# Side-chain replacements in a minibinder against SmrA

How can a small protein grip a surface that mixes exposed backbone, hydrophobic groups and charges? This site on SmrA, a DNA endonuclease from Shewanella, sets a strand edge beside a helix, with acidic, basic and nonpolar side chains close together. Any polar group that a binder covers gives up water and needs a partner in return.

Target sequence: MVGVKPLTGSEQVRPAHNSEISASQLARNKAAQLADVLLLLTTDINLINAVEPEEVISVCRDGVQAPVFKQLSAGKYEFLSELDLHALKIRQAREALYHYIEDRYEKGERCVLIIHGKGFKSKPINALIKSFVVNWLTHLDKVLAFHSAKREHGGTGALYVMLSKSENKRTESREQNHKGSGFR

Starting minibinder, 65 residues: DVEEVMRLEDPENDKSLVVYRRRDEGGEVSYLLQFRKRRRGRLVFSFLEEASLDEEEARRLLASR

Predicted structure:
């Protein structure tokens, strides 16, 4: 059942009201939240530090334990999904990355693979998508660390990305004092 | 502006398609199709851009990919 959309120049005619939030209203709320987050992720090439196509990327936020980052860097964490951005325009890659990270976080994934390509011939700079992806990942609060992948997973054209633990998984872990994982 | 406008599922083949509509600086509308499918034990997300799209074409693209 779909409610009325008061914020557009046209309306969906669905005769029914109930106590539930309509699917239309939920979609509008999510779109507004997305727009706010995307404003924080720049698409202005002058506001980022460009990287090189073959540059090894190694970024770790404060609070991540050194052994955990070492295992991520070595490709020791399993990942259940991957995102291929290499064929996208920058603004599309930005949204795709944000949605993917949010969705995988909600699903409880702790490590994902982001394929961005090396960009040897991209314009106006080499490694265009790679440079933006590196910048965007530093601005996503759910991203704790990332490192260039091993050759078998794309090498310097891809990143292992470590995500923070979702609230559901944190509740499950609360009762244990002896953690083998550095994900908190 | 980017917003989700369509979501198609094919659970028998473990694949799906989400379609986002976007408008660029010049007001041109385009569609970004996000495919999800399982390959060798992993979920793989990939993309296709179209200048125009209706539901019939979206279903055909999901069936073929």
């Amino acid at each position: 059942m779909v409610g009325v959309k008061p914020l557009t120049g046209s309306e969906q005619v669905r005769p029914a009201h109930n106590s539930e939030i309509s699917a239309s209203q939920l979609a509008r709320n999510k779109a507004a939240q997305l727009a706010d987050v995307l404003l924080l992720l720049t698409t202005d090439i002058n506001l980022i530090n460009a990287v090189e196509p073959e540059e090894v990327i190694s970024v770790c936020r404060d609070g991540v334990q050194a052994p955990v980052f070492k295992q991520l860097s070595a490709g020791k964490y399993e990942f259940l999904s991957e995102l291929d951005l290499h064929a996208l325009k920058i603004r599309q890659a930005r949204e795709a990355l944000y949605h993917y990270i949010e969705d995988r976080y909600e699903k409880g994934e702790r490590c994902v693979l982001i394929i961005h390509g090396k960009g040897f011939k991209s314009k106006p700079i080499n490694a265009l998508i790679k440079s933006f992806v590196v910048n965007w990942l530093t601005h996503l609060d759910k991203v704790l660390a990332f490192h260039s992948a091993k050759r078998e997973h794309g090498g310097t054209g891809a990143l292992y990305v470590m995500l923070s633990k979702s609230e559901n998984k944190r509740t499950e872990s609360r009762e244990q004092n002896h953690k083998g994982s550095g994900f908190r | 502006d980017v917003e989700e406008v369509m979501r198609l599922e094919d659970p028998e083949n473990d694949k799906s398609l989400v379609v986002y509509r976007r408008r660029d600086e010049g007001g041109e509308v385009s569609y970004l199709l996000q495919f999800r499918k399982r390959r060798r034990g992993r979920l793989v997300f990939s993309f296709l851009e179209e200048a125009s799209l209706d539901e019939e074409e979206a279903r055909r693209l999901l069936a073929s990919r």

All structures and binding effects here are computed, not measured in a laboratory. Replacements are always in the binder, and each mutant is compared with the baseline, the best design so far.

## Valine 2 to proline, phenylalanine 45 to histidine

Val2 has no steady contact. Phe45 pairs its backbone with target Glu82 and Asp84 and rests against target Leu83, Tyr100 and Arg104. For binding, is this mutant an improvement or a regression?

Prediction: A regression, with no reliable pose. Polar histidine may suit that largely hydrophobic patch poorly, though the two replacements are not separated.

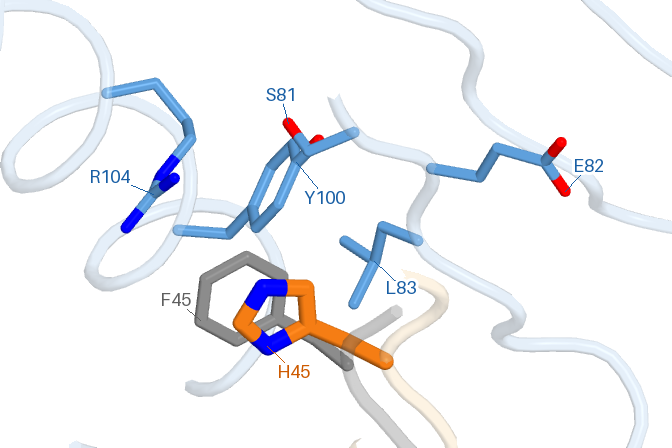
Phenylalanine 45 to histidine near target Leu83, Tyr100 and Arg104, with the old side chain gray, the new one orange and target residues blue. The close-ups each come from a single predicted structure, whose polar contacts are dashed; a bond that most other predictions lack is treated as absent in the text.

## Phenylalanine 45 to tyrosine, phenylalanine 47 to leucine

Phe45 sits as before, while Phe47 touches target Leu83, Leu88 and Ala96. Could these replacements weaken the interaction?

Prediction: Yes, severely, and the binder's placement becomes uncertain. The added hydroxyl may lack room, or leucine may leave a gap.

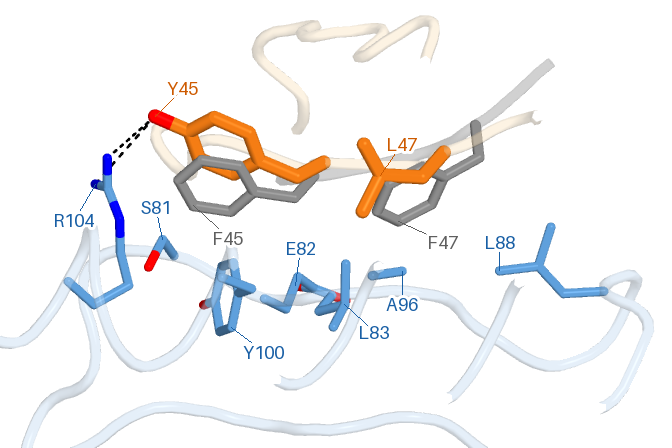
Phenylalanine 45 to tyrosine and phenylalanine 47 to leucine, among target Leu83, Leu88, Ala96 and Tyr100.

## Valine 44 to arginine

Val44, on the binder's fourth strand, lies against target Glu82. Does the mutant lose or gain affinity?

Prediction: It gains a great deal. The pose shifts, and Arg44 forms salt bridges with target Glu82 and Asp84. A long, positive side chain probably complements this acidic pair as valine cannot. This mutant becomes the baseline.

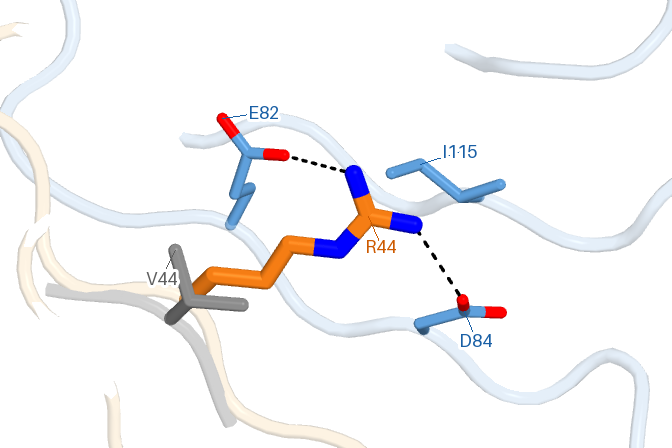
Valine 44 to arginine beside target Glu82 and Asp84.

## Arginine 42 to methionine, phenylalanine 45 to glutamine, glutamate 49 to alanine

Arg42 lies along target Phe79 and Leu80, hydrogen-bonding to the former's backbone. Phe45 touches target Tyr100 and Arg104, and Glu49 bonds with target Lys89 and Gln92. Is this an improvement or a regression?

Prediction: A large regression, without a trustworthy pose. Removing an aromatic ring and two charged partners together may leave too little support.

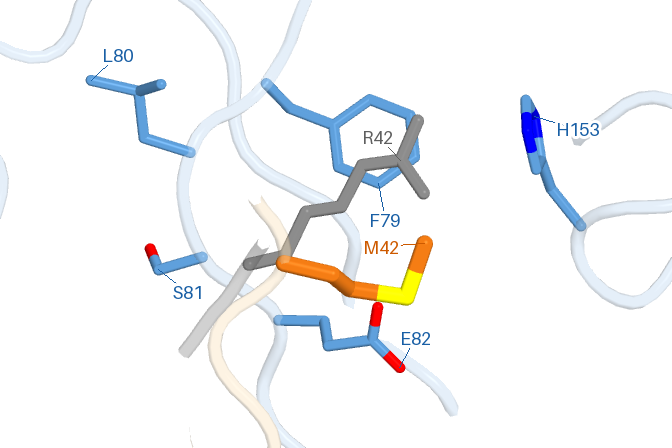
Arginine 42 to methionine near target Phe79 and Leu80, with the mutant laid onto the earlier pose.

## Glutamine 34 to glutamate

Gln34, on the third strand, has no lasting contact. Could a negative charge here weaken binding?

Prediction: Yes, it likely does. Glu34 finds no partner, and the shifted pose joins binder Arg22 to target Glu95 but brings binder Arg36 near the like-charged target Arg104. Repulsion from nearby target Asp103 may contribute.

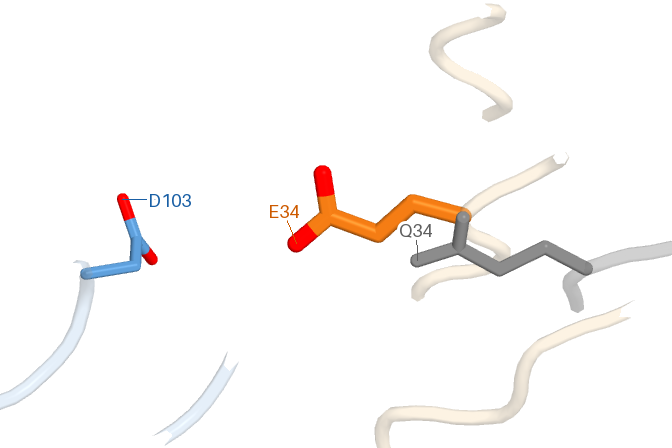
Glutamine 34 to glutamate near target Asp103.

## Leucine 32 to proline, serine 46 to tryptophan, glutamate 49 to phenylalanine

Leu32 grazes target Leu88 and Gln92, Ser46 grazes target Asp84, and Glu49 bonds with target Lys89 and Gln92. Is affinity lost or gained?

Prediction: Much is lost. In a shifted pose, Trp46 hydrogen-bonds to target Asp84, Phe49 meets target Gln92 and Glu95, and Pro32 only brushes Glu95. Proline lacks the backbone NH used in strand pairing and may disturb the binder's sheet, but no single cause is isolated.

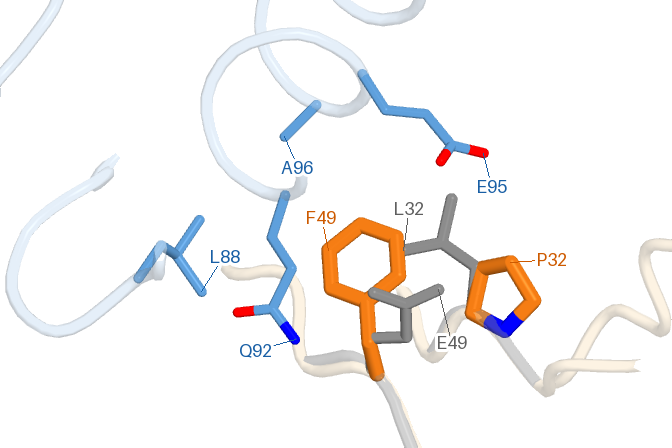
Glutamate 49 to phenylalanine and leucine 32 to proline near target Gln92 and Glu95, with the old binder laid onto the new pose.

## Serine 46 to glutamine

Ser46 makes only light contact with target Asp84. Is the mutant an improvement or a regression?

Prediction: A large regression. Gln46 hydrogen-bonds to Asp84, but the pose moves and binder Glu49 loses its salt bridge to target Lys89. Like tryptophan, glutamine may be too large to leave the paired strands undisturbed.

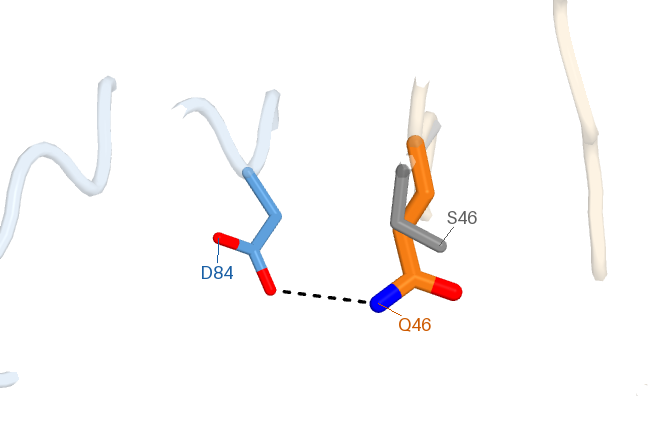
Serine 46 to glutamine beside target Asp84.

## Leucine 32 to methionine, glutamate 49 to phenylalanine

Leu32 still skims target Leu88 and Gln92, and Glu49 retains its bonds to target Lys89 and Gln92. Could these replacements weaken the interaction?

Prediction: Unlikely; they should strengthen it greatly. Met32 settles against target Glu95 and His99, and Phe49 against target Leu88, Gln92 and Glu95. As the pose shifts, binder Tyr20 reaches His99 and binder Arg22 pairs with Glu95. Broader coverage of the helix probably outweighs the lost polar bonds. Both replacements enter the baseline.

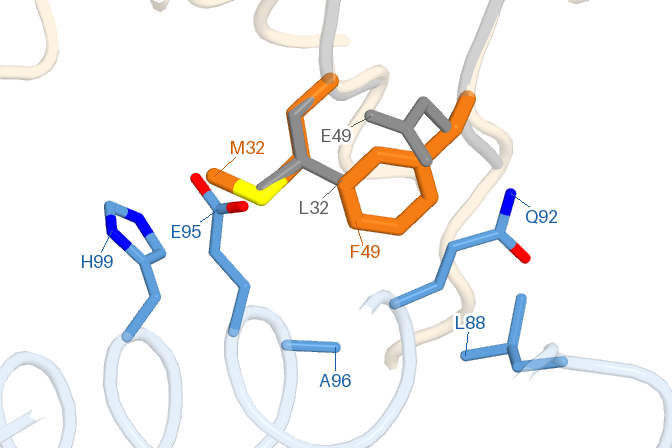
Glutamate 49 to phenylalanine and leucine 32 to methionine near target Leu88, Gln92, Glu95 and His99, with the old binder laid onto the new pose.

## Aspartate 1 to serine, valine 2 to proline, glutamate 3 to isoleucine

Of these terminal residues, only Val2 reaches the target, brushing Glu95. Does the mutant lose or gain affinity?

Prediction: It gains. Contacts at these positions are unchanged and do not explain why, though shedding two negative charges near an acidic surface may help. All three replacements are carried forward. Since Pro2 is tolerated here, His45 looks the likelier cause of the first mutant's decline.

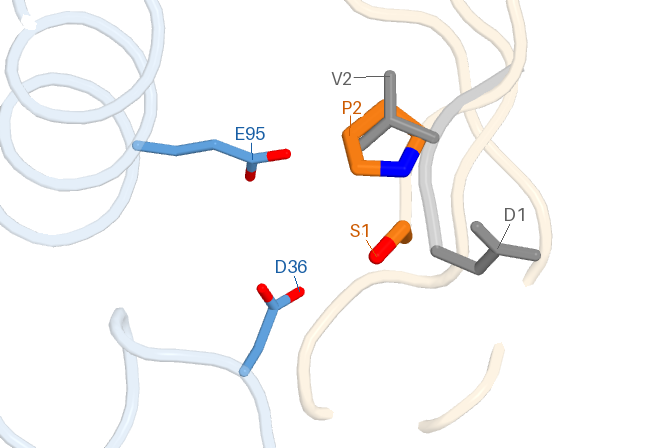
Aspartate 1 to serine and valine 2 to proline near target Asp36 and Glu95.

## Serine 1 to histidine

Ser1 has no steady target partner. Is histidine an improvement or a regression?

Prediction: Neither; it performs on par. His1 grazes target Ala31 and Leu34, probably too lightly to matter. The baseline keeps serine.

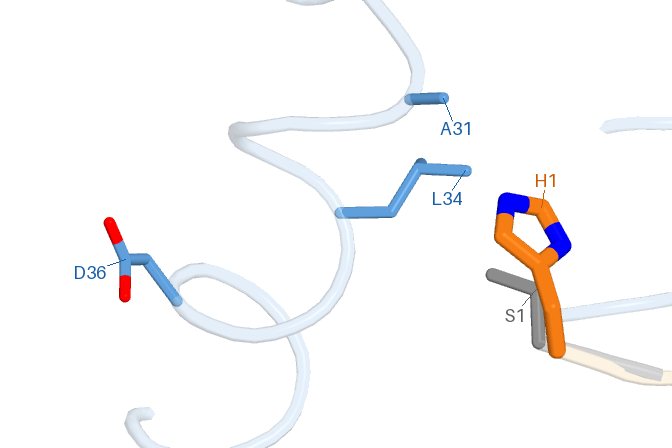
Serine 1 to histidine near target Ala31 and Leu34.

## Glutamine 34 to glutamate, arginine 44 to valine

Gln34 now hydrogen-bonds to target His99, while Arg44 bridges target Glu82 and Asp84. Could this pair of replacements weaken binding?

Prediction: Yes, greatly. The binder adopts a different pose in which neither new residue holds a contact. This agrees with the earlier single mutants, which favored glutamine at 34 and arginine at 44.

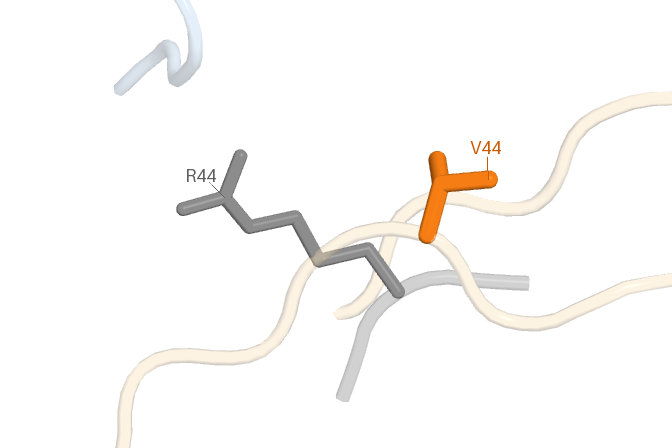
Arginine 44 to valine, with the old binder laid onto the new pose and no target residue close enough to draw.

## Arginine 22 to leucine

Arg22, on the second strand, forms a salt bridge with target Glu95. Is affinity lost or gained?

Prediction: Neither. Leu22 rests against Glu95, and binder Glu25 loses its bridge to target Arg94. Nonpolar contact may compensate, or these bridges may contribute little. Arginine stays.

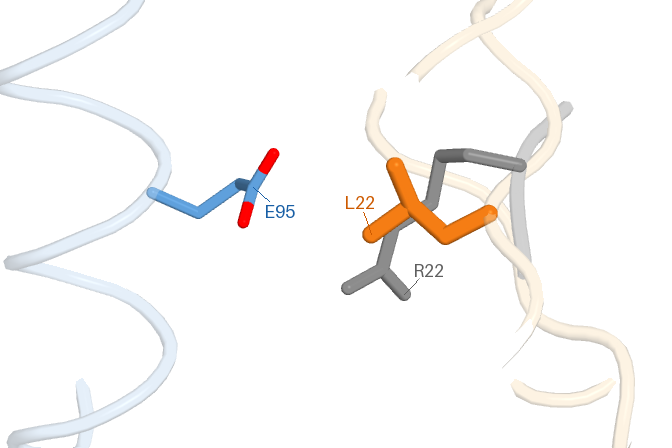
Arginine 22 to leucine beside target Glu95.

## Tyrosine 20 to phenylalanine

Tyr20 both leans on target His99 and hydrogen-bonds to it. Is the mutant an improvement or a regression?

Prediction: It is about level with the baseline. Phe20 keeps the ring contact, while the hydrogen bond and the bridge from binder Glu25 to target Arg94 disappear. The hydroxyl seems dispensable, but the baseline is unchanged.

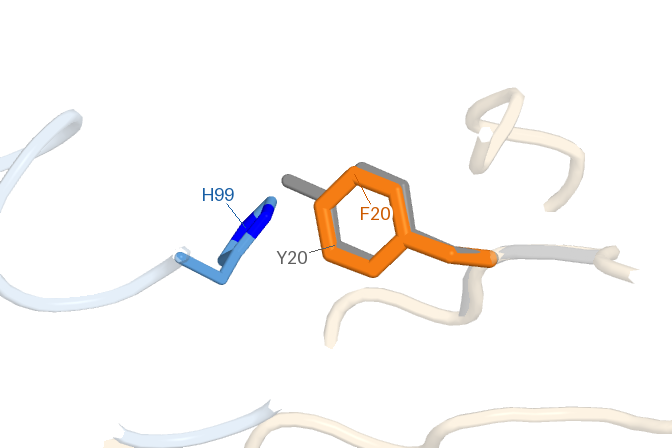
Tyrosine 20 to phenylalanine beside target His99, with the old binder laid onto the new pose.

## Serine 1 to arginine, arginine 42 to tyrosine, phenylalanine 49 to glycine

Ser1 is free, Arg42 lies on target Phe79 and Leu80, and Phe49 covers target Leu88, Gln92 and Glu95. Could these replacements weaken the interaction?

Prediction: Yes, sharply, and no dependable pose emerges. Glycine removes the ring from the target helix and may loosen the binder's strand, although the other replacements may share responsibility.

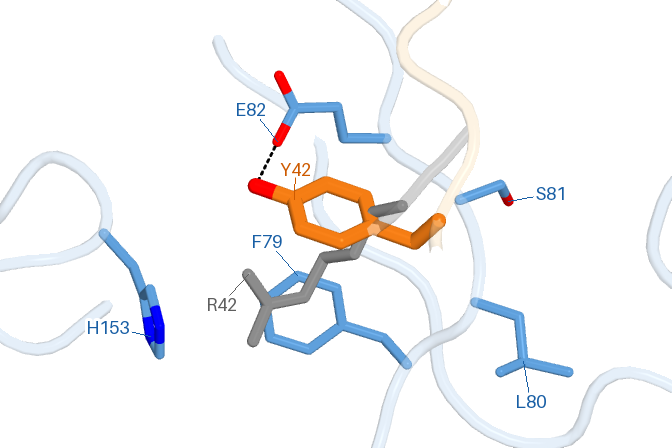
Arginine 42 to tyrosine near target Phe79, Leu80 and Glu82.

## Arginine 22 to histidine, arginine 42 to phenylalanine

Arg22 pairs with target Glu95, and Arg42 rests on target Phe79 and Leu80. Does the mutant lose or gain affinity?

Prediction: It loses heavily. His22 hydrogen-bonds to Glu95 and Phe42 keeps both neighbors, so the contacts explain little. Because position 22 tolerates leucine, suspicion falls on position 42, whose positive charge may suit nearby target Glu82.

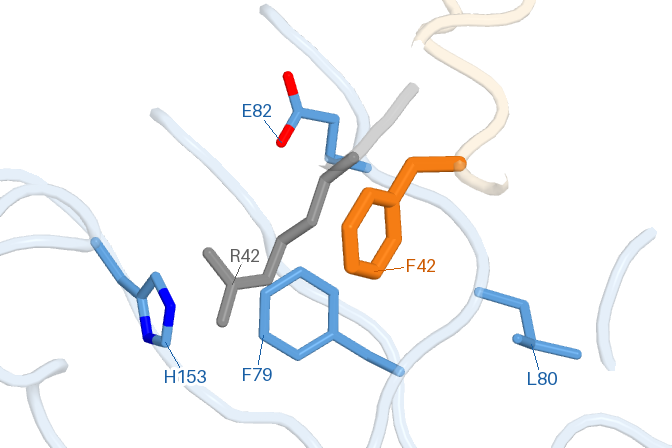
Arginine 42 to phenylalanine near target Phe79, Leu80 and Glu82.

## What does this target want from a binder?

The best design carries Ser1, Pro2, Ile3, Met32, Arg44 and Phe49. It is predicted to bind far better than the start, with a confidently modelled interface.

Final sequence: SPIEVMRLEDPENDKSLVVYRRRDEGGEVSYMLQFRKRRRGRLRFSFLFEASLDEEEARRLLASR

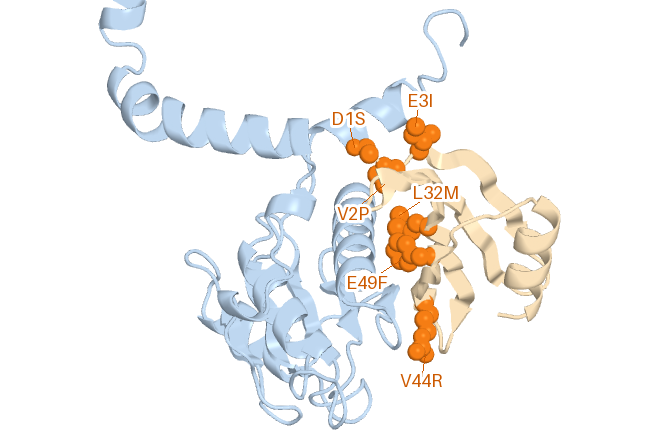
The final complex, with the target pale blue, the binder pale orange and side chains that differ from the start as orange spheres.

The predictions favor a binder strand whose Leu43 and Phe45 pair their backbones with target Leu80, Glu82 and Asp84. Along it, they favor arginine at 44 for the two acids, small serine at 46, and phenylalanines at 45 and 47 over target Leu83 and the adjoining helix. Met32 and Phe49 together extend coverage toward target Leu88, Gln92, Glu95 and His99. Arg42 appears worth keeping, although the evidence for positions 42, 45 and 47 comes only from combined replacements.

Binder positions 1, 20 and 22 allow some variation. The predictions disfavor glutamate at 34, larger side chains at 46 and, less certainly, polar groups at 45, proline at 32 and glycine at 49.